Engineer: The target is a CHAT domain-containing protein from Hyphomicrobiales, possibly just one domain of it.

Target sequence: MSRTDTLRSELARLVKNEADAQQEVAKHARDANKHAADASKKIQAASKTKSPMSRASYIRQAESSAAKAAASEKKVAAAKKHLADLAKANAAKQKSLDNAEKSERAALARQTSKDRRAEESHIRRMASLRNGMAALPAPKPEPLRVLYLTTNPEMLSGGALRTDAEVRNVQNELRGTRYRDSVVVRHLPAATFEDMLNGMNDIRPHVVHFSGHGGGSGILFDNGSVALPAGVGIDYSQLTRFLSATDEPPRLLVLNACDTLDGADELLSAVPVVVAMSDKITDTAAVVFATKFYSAIASAQSVGSALNQARAVLSVLASAEDHLPECVCREDVDVDNLVLVTPD

Starting minibinder, 92 residues: MRRSGPPFKEVERDGRKELYLRGARGWFYRDEDGNYWVLYKRRGEESEYGPFSEEEAEEIKEIVREMDPNPKTLEARRRQARRFLEALERLQ

The predicted pose of the binder on its target:
Amino acid sequence: MSRTDTLRSELARLVKNEADAQQEVAKHARDANKHAADASKKIQAASKTKSPMSRASYIRQAESSAAKAAASEKKVAAAKKHLADLAKANAAKQKSLDNAEKSERAALARQTSKDRRAEESHIRRMASLRNGMAALPAPKPEPLRVLYLTTNPEMLSGGALRTDAEVRNVQNELRGTRYRDSVVVRHLPAATFEDMLNGMNDIRPHVVHFSGHGGGSGILFDNGSVALPAGVGIDYSQLTRFLSATDEPPRLLVLNACDTLDGADELLSAVPVVVAMSDKITDTAAVVFATKFYSAIASAQSVGSALNQARAVLSVLASAEDHLPECVCREDVDVDNLVLVTPD
Amino acid sequence: MRRSGPPFKEVERDGRKELYLRGARGWFYRDEDGNYWVLYKRRGEESEYGPFSEEEAEEIKEIVREMDPNPKTLEARRRQARRFLEALERLQ
């Protein structure tokens, strides 16, 4: 039984349980209304009788019915809470199913593409053997692909950023790491949001990195104009749509920009792990963070360890800002064991 | 599960000395009149809660000390934010 078949079965049970809970709410609401109507009838009867004894009896009966109505209202509240819990579980399960179905489609697409490349490689190899007996080079292992987007459009509130220094320092640091040949950085300077989408299609990166201006609502891309440079704001829902638009979304999104942690909730629907800044960050701290983070990644450290090491270096070199980089991940991700570059 | 790091960080924001509340994503400060305030940030919006007495301010800090200063999953962050916001609303 596939994972999607299991999730479909679980979702069907949750949907049935939700429907049953709705019926319980309706049942208790009917009971509450019945008892309230009975109480009202008894109060009316009490107002019409001239007998003091009969009036007292009707009032006691009204009080009894009102107490039963109150008890039924408590049951309505409890049933509504149960229904809300089930609705939440249903929504979460639906999301898991959507993700699993997306993964199945991507795996099928990868297998089809792999089969085609294998057949092309076989044909090419047979032709090469016929023409000569030279040994083919061993296939290179698949490196970690990082799409590195930098932008610094002229903005009143943002000022100039040192994203060029950030990229230079990251690339220099990677050259000194043990697994430097297992990490490939594709840098797109002055990046537009279209550059990001094209880069994701062309490179299929494991990591997307953004360095530039950010805020609580989104991030700022370049408009691609030399004559009239300006920022193009992309909110986090739009960014989530861009990240979801590929067959293979990145495994990690790094937002090296102010206040970008505010977007993590939405972004986690498209990517399993987000590393972002909890508040305003200076250029110096942003450069230190990126340099050590990728150095640790390229040294086969887990994402969690890479973040911890970057924060430790910040505690020495930019101690006022060592708390700013944070990581948020989906419930099923253990970032302390997520290793992006394997030693073998 | 290991809880690591201090619960607070002294910071300066817009020329004001504030105390970052790591587990709650809030900033604590004392105004010129001696009143305590909490800035709480959610989804790009910053809200201000207060004024709080010194006793109330210490209660808020104690709640933060009990939190994980570095929550990583979305559910863990939401749980701590809910607890923190409920405490702010109760004390306000």

Where does it sit?

Analyst: On a largely acidic surface of the target, including D259, D262, D265, D279 and the stretch from S319 to D336. Every structure and binding effect here is computed by a prediction model, and none is measured.

Engineer: Each candidate puts replacements into the binder and is compared with the running best. First is K72R/R78A. Loop residue K72 pairs backbones with target C329, lies against V335 and forms a salt bridge with D336. R78, in the second helix, bridges to target D265.

Analyst: The pair is predicted to strengthen binding and becomes the running best. R72 keeps the lysine's contacts, while A78 gives up its bridge. The binder shifts, and its L74 loses a backbone bond to target C329. These contacts don't explain the gain.

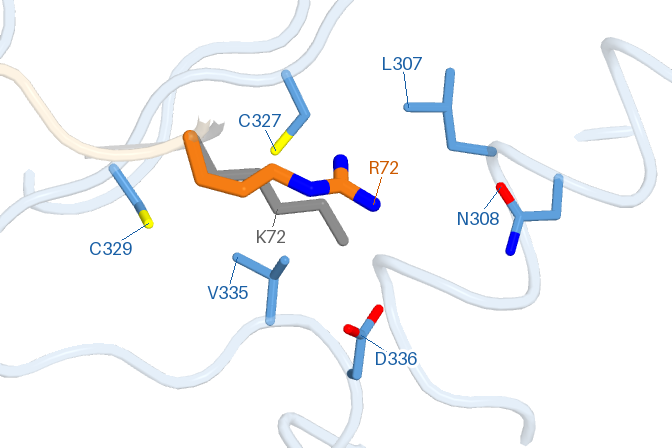
K72R near target C329, V335 and D336, with the old side chain gray, the new one orange and target residues blue. Throughout, dashed lines are the polar contacts of just the one model drawn; the description keeps to bonds found in a majority of the models.

Engineer: What about R22F/K41S/R72K/E89Q? Binder R22 sits by the target's H323 and like-charged R311, and K41 bridges to D259 and D279. R72 holds target C329, V335 and D336, while E89 has no stable partner.

Analyst: This scores far below the running best, with no reliable placement on the target. The starting design docks with lysine at 72, so I suspect the loss of K41's charge more, though no replacement is isolated.

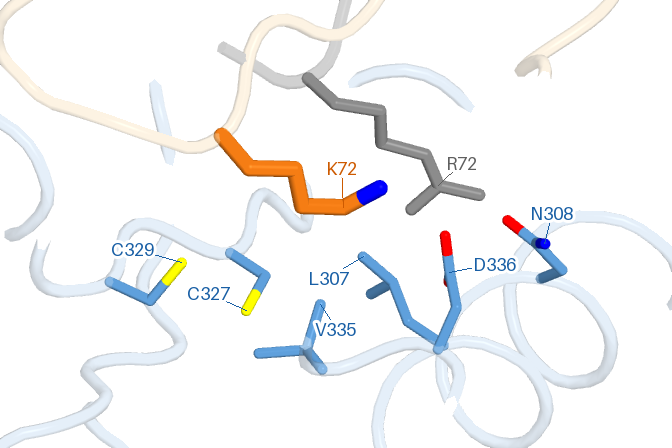
R72K near target C329, V335 and D336.

Engineer: And Y20T/E89Q? Binder Y20, on the second strand, rests on target H323 and hydrogen-bonds to E326. E89 remains unpartnered.

Analyst: Predicted binding weakens sharply, and the docking becomes uncertain. Threonine is probably too short to do the work of tyrosine's ring and hydroxyl, although E89Q may contribute.

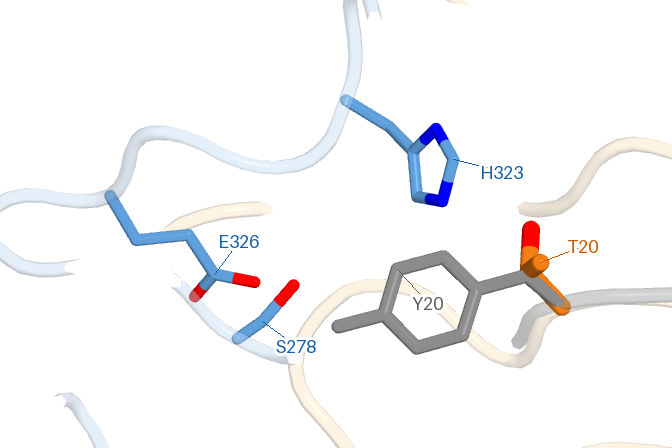
Y20T near target H323 and E326.

Engineer: Take R72Q/E75R. Binder R72 bridges to target D336. E75, in the second helix, bonds through its backbone to target E331, bringing like charges together.

Analyst: It falls far below the running best. Q72 keeps C329 and V335 but loses the bridge, and R75 lies against E331 without forming one. The binder moves: its R25 lets go of target D262 and S278, and R77 trades D265 for E326. Those losses may outweigh any relief from repulsion.

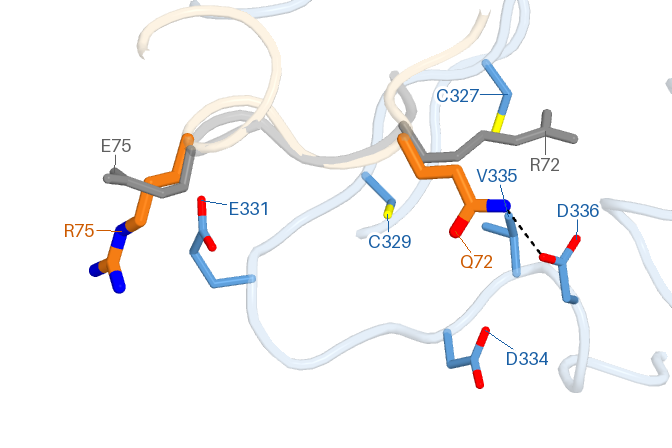
R72Q/E75R near target C329, E331, V335 and D336.

Engineer: How does R25Y/K41R do? On the binder's strands, R25 touches target L261, bridges to D262 and bonds to the S278 backbone. K41 bridges to D259 and D279.

Analyst: It is predicted to weaken binding greatly, and no dependable complex emerges. Tyrosine removes a positive charge from an acidic patch, and arginine may not fit where lysine does. Either could be responsible.

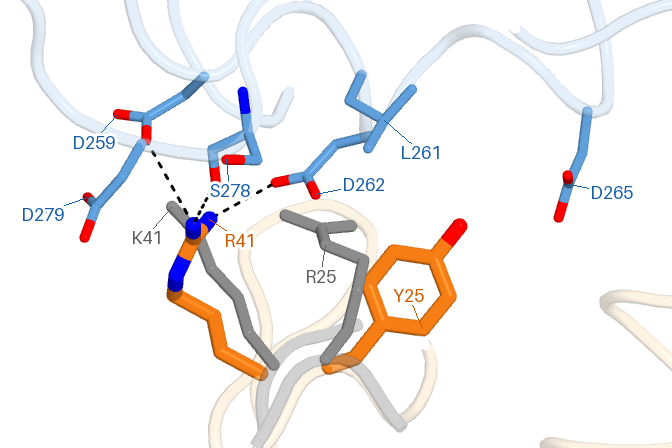
R25Y/K41R near target D259, L261, D262, S278 and D279.

Engineer: Now R42H/E75S. Binder R42, on the fourth strand, has no lasting target contact, and E75 still sits beside target E331.

Analyst: This scores above the running best and takes its place. S75 keeps the backbone bond to E331 and adds a side-chain hydrogen bond, while H42 finds no partner. Swapping repulsion for a hydroxyl is the likely benefit, though the replacements come together.

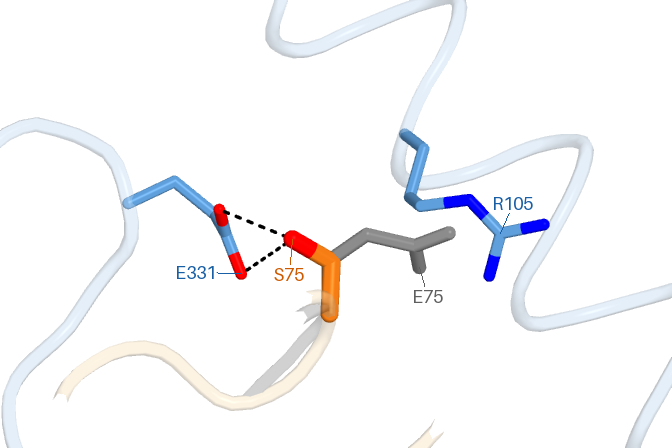
E75S near target R105 and E331.

Engineer: What happens with K9L/S75G? Binder K9, on the first strand, bridges to target D322, bonds to the S319 backbone and touches A320 and H323. S75 bonds to target E331.

Analyst: The candidate scores far lower and lacks a trustworthy pose. Leucine cannot supply lysine's polar interactions, and glycine removes the hydroxyl and may loosen the helix.

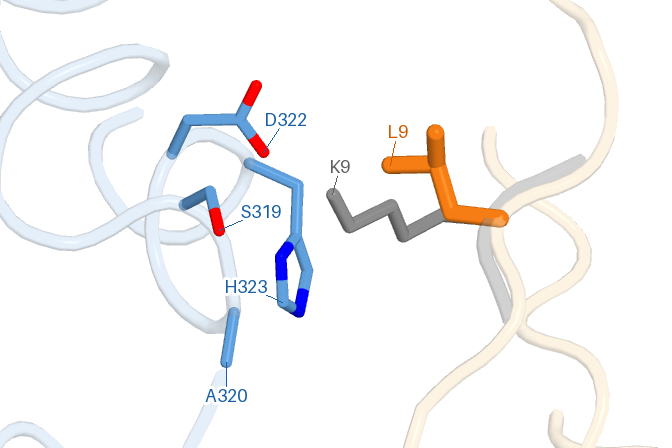
K9L near target S319, A320, D322 and H323.

Engineer: Consider R3Q/K41M/P71D/R77Y. Binder R3 has no regular partner, and P71 grazes target C327. K41 bridges to target D259, D262 and D279, while R77 bridges to D265 and rests on V328.

Analyst: Binding is predicted to be much weaker, with the binder's position unresolved. Removing positive charges and adding a negative one plausibly suits this acidic surface poorly, but the blame cannot be divided.

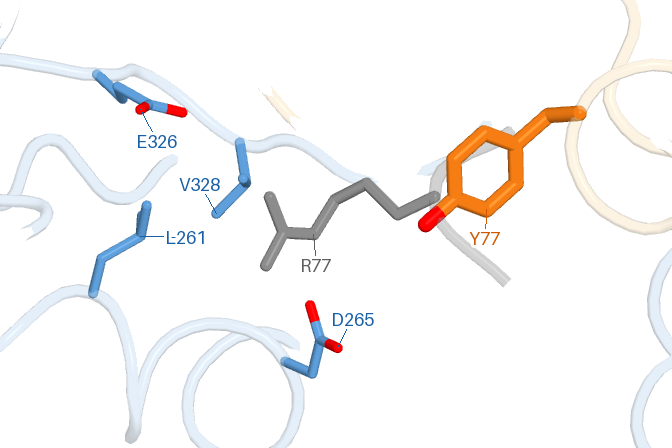
R77Y near target D265, E326 and V328.

Engineer: And R25K/P71F? Binder R25 engages target L261, D262 and S278, and loop residue P71 only brushes C327.

Analyst: That lands far below the running best. K25 retains only L261, F71 finds no stable contact, and binder N70 loses its bond to target R311. Charge alone may be insufficient at 25, where arginine offers more reach and hydrogen-bond donors. Losing proline could also unsettle the loop.

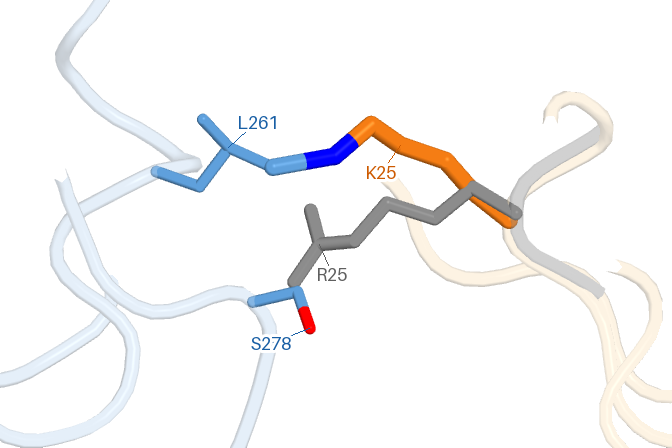
R25K near target L261 and S278.

Engineer: Next is L21F/R43K. Binder L21, on the second strand, makes no consistent target contact. Loop residue R43 skims target A12, G216 and D262.

Analyst: The prediction is weaker binding. F21 stays unengaged, and K43 gains a bridge to target D265. However, binder K41 loses target D262, and binder V11 loses H323. The new bridge may not repay those losses.

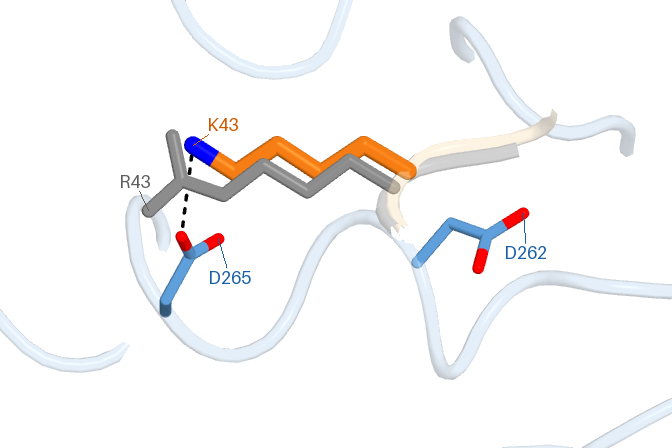
R43K near target D262 and D265.

Engineer: What of G26A/R82L/E86R/E89F? Binder G26 is on the third strand and the others are in the second helix. None has a steady hold on the target.

Analyst: Together they score above the running best and are carried forward. The binder shifts and engages the target's helical region. L82 nestles against target I43, A62 and E63, R86 lies on I59 and bridges to E63, and F89 covers A46, R55 and I59. A26 has no partner. Binder H42 now bonds to target S40, though binder K41 loses D262. The added nonpolar surface and charge pairing probably explain the gain jointly.

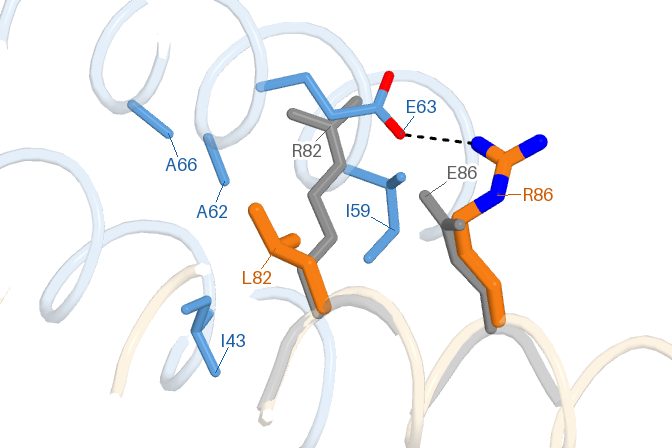
R82L/E86R near target I43, I59, A62 and E63.

Engineer: Then E45W/L82K. Binder E45, on the fifth strand, bridges to target K48, and L82 sits against target I43, A62 and E63.

Analyst: Predicted binding drops steeply, with no convincing docked arrangement. Tryptophan cannot keep the bridge, and lysine brings charge to a partly nonpolar patch. Earlier designs dock with arginine at 82, so charge there is unlikely to be the whole explanation.

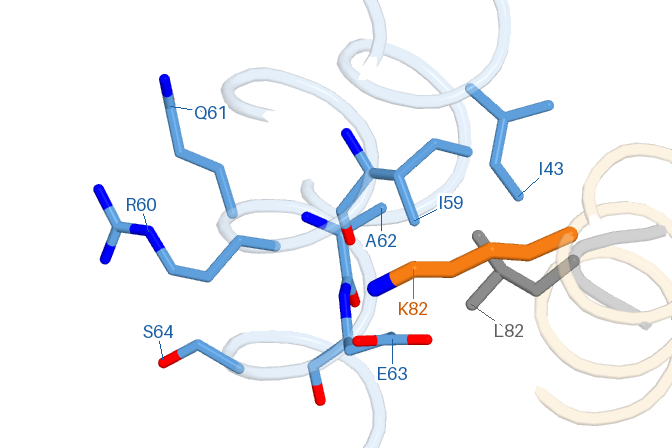
L82K near target I43, I59, A62 and E63.

Engineer: How about H42A/R43S? Binder H42 bonds to target S40 and touches I43 and Q44. Binder R43 now bonds to target Q44, leans on its K41 and bridges to D265.

Analyst: It scores below the running best. A42 touches only Q44, and S43 keeps a bond to Q44 but loses D265. The shorter side chains apparently cannot span the target's helix and acidic patch.

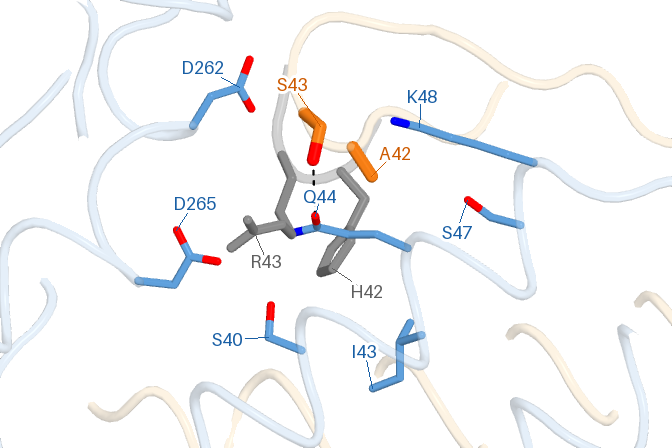
H42A/R43S near target S40, I43, Q44 and D265.

Engineer: And G44D/S75E? Binder G44, in a loop, bonds through its backbone to target D262. S75 bonds to target E73 and E331.

Analyst: This is predicted to weaken binding substantially. D44 contacts target G216 and S217 instead, and E75 again faces the like charge of E331. Binder H42 also loses its bond to the target's S40 backbone. Extra negative charge near these acids is a plausible cause, as is losing glycine's flexibility.

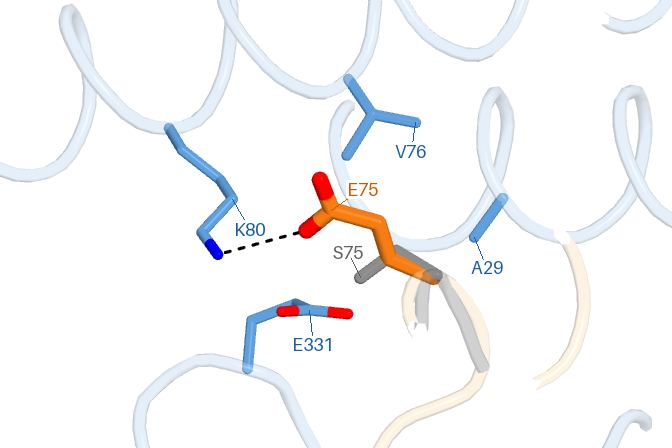
S75E near target K80 and E331.

Engineer: Which design is best overall?

Analyst: The one carrying G26A/R42H/K72R/E75S/R78A/R82L/E86R/E89F. It scores far above the start, with a confidently predicted interface.

Final sequence: MRRSGPPFKEVERDGRKELYLRGARAWFYRDEDGNYWVLYKHRGEESEYGPFSEEEAEEIKEIVREMDPNPRTLSARARQALRFLRALFRLQ

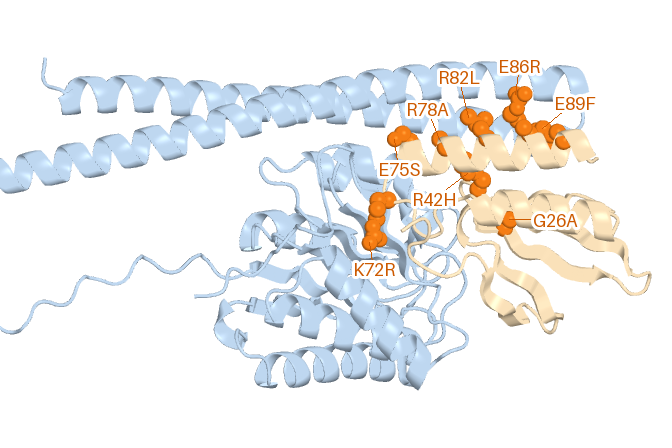
The whole final complex, with the target pale blue, the binder pale orange and side chains that differ from the start as orange spheres.

Engineer: So what does this target want from a binder?

Analyst: The predictions favor positive side chains facing its acids: binder K9 at D322, R13 at D279, R25 at D262, K41 at D259 and D279, R43 at D265, R72 at D336 and R77 at E326. They favor tyrosine at binder position 20 against target H323 and E326, and a small hydroxyl at 75 beside E331.

Along the target's helices, they favor nonpolar binder residues L82 and F89 against I43 and I59, with binder H42 bonding to S40, E45 pairing with K48 and R86 pairing with E63.

They disfavor acids at binder positions 44 and 75, stripping charge from the salt bridges at 9, 41 or 72, shortening 20, 42 or 43, and treating lysine and arginine as interchangeable. Every candidate combines replacements, so each preference is an inference.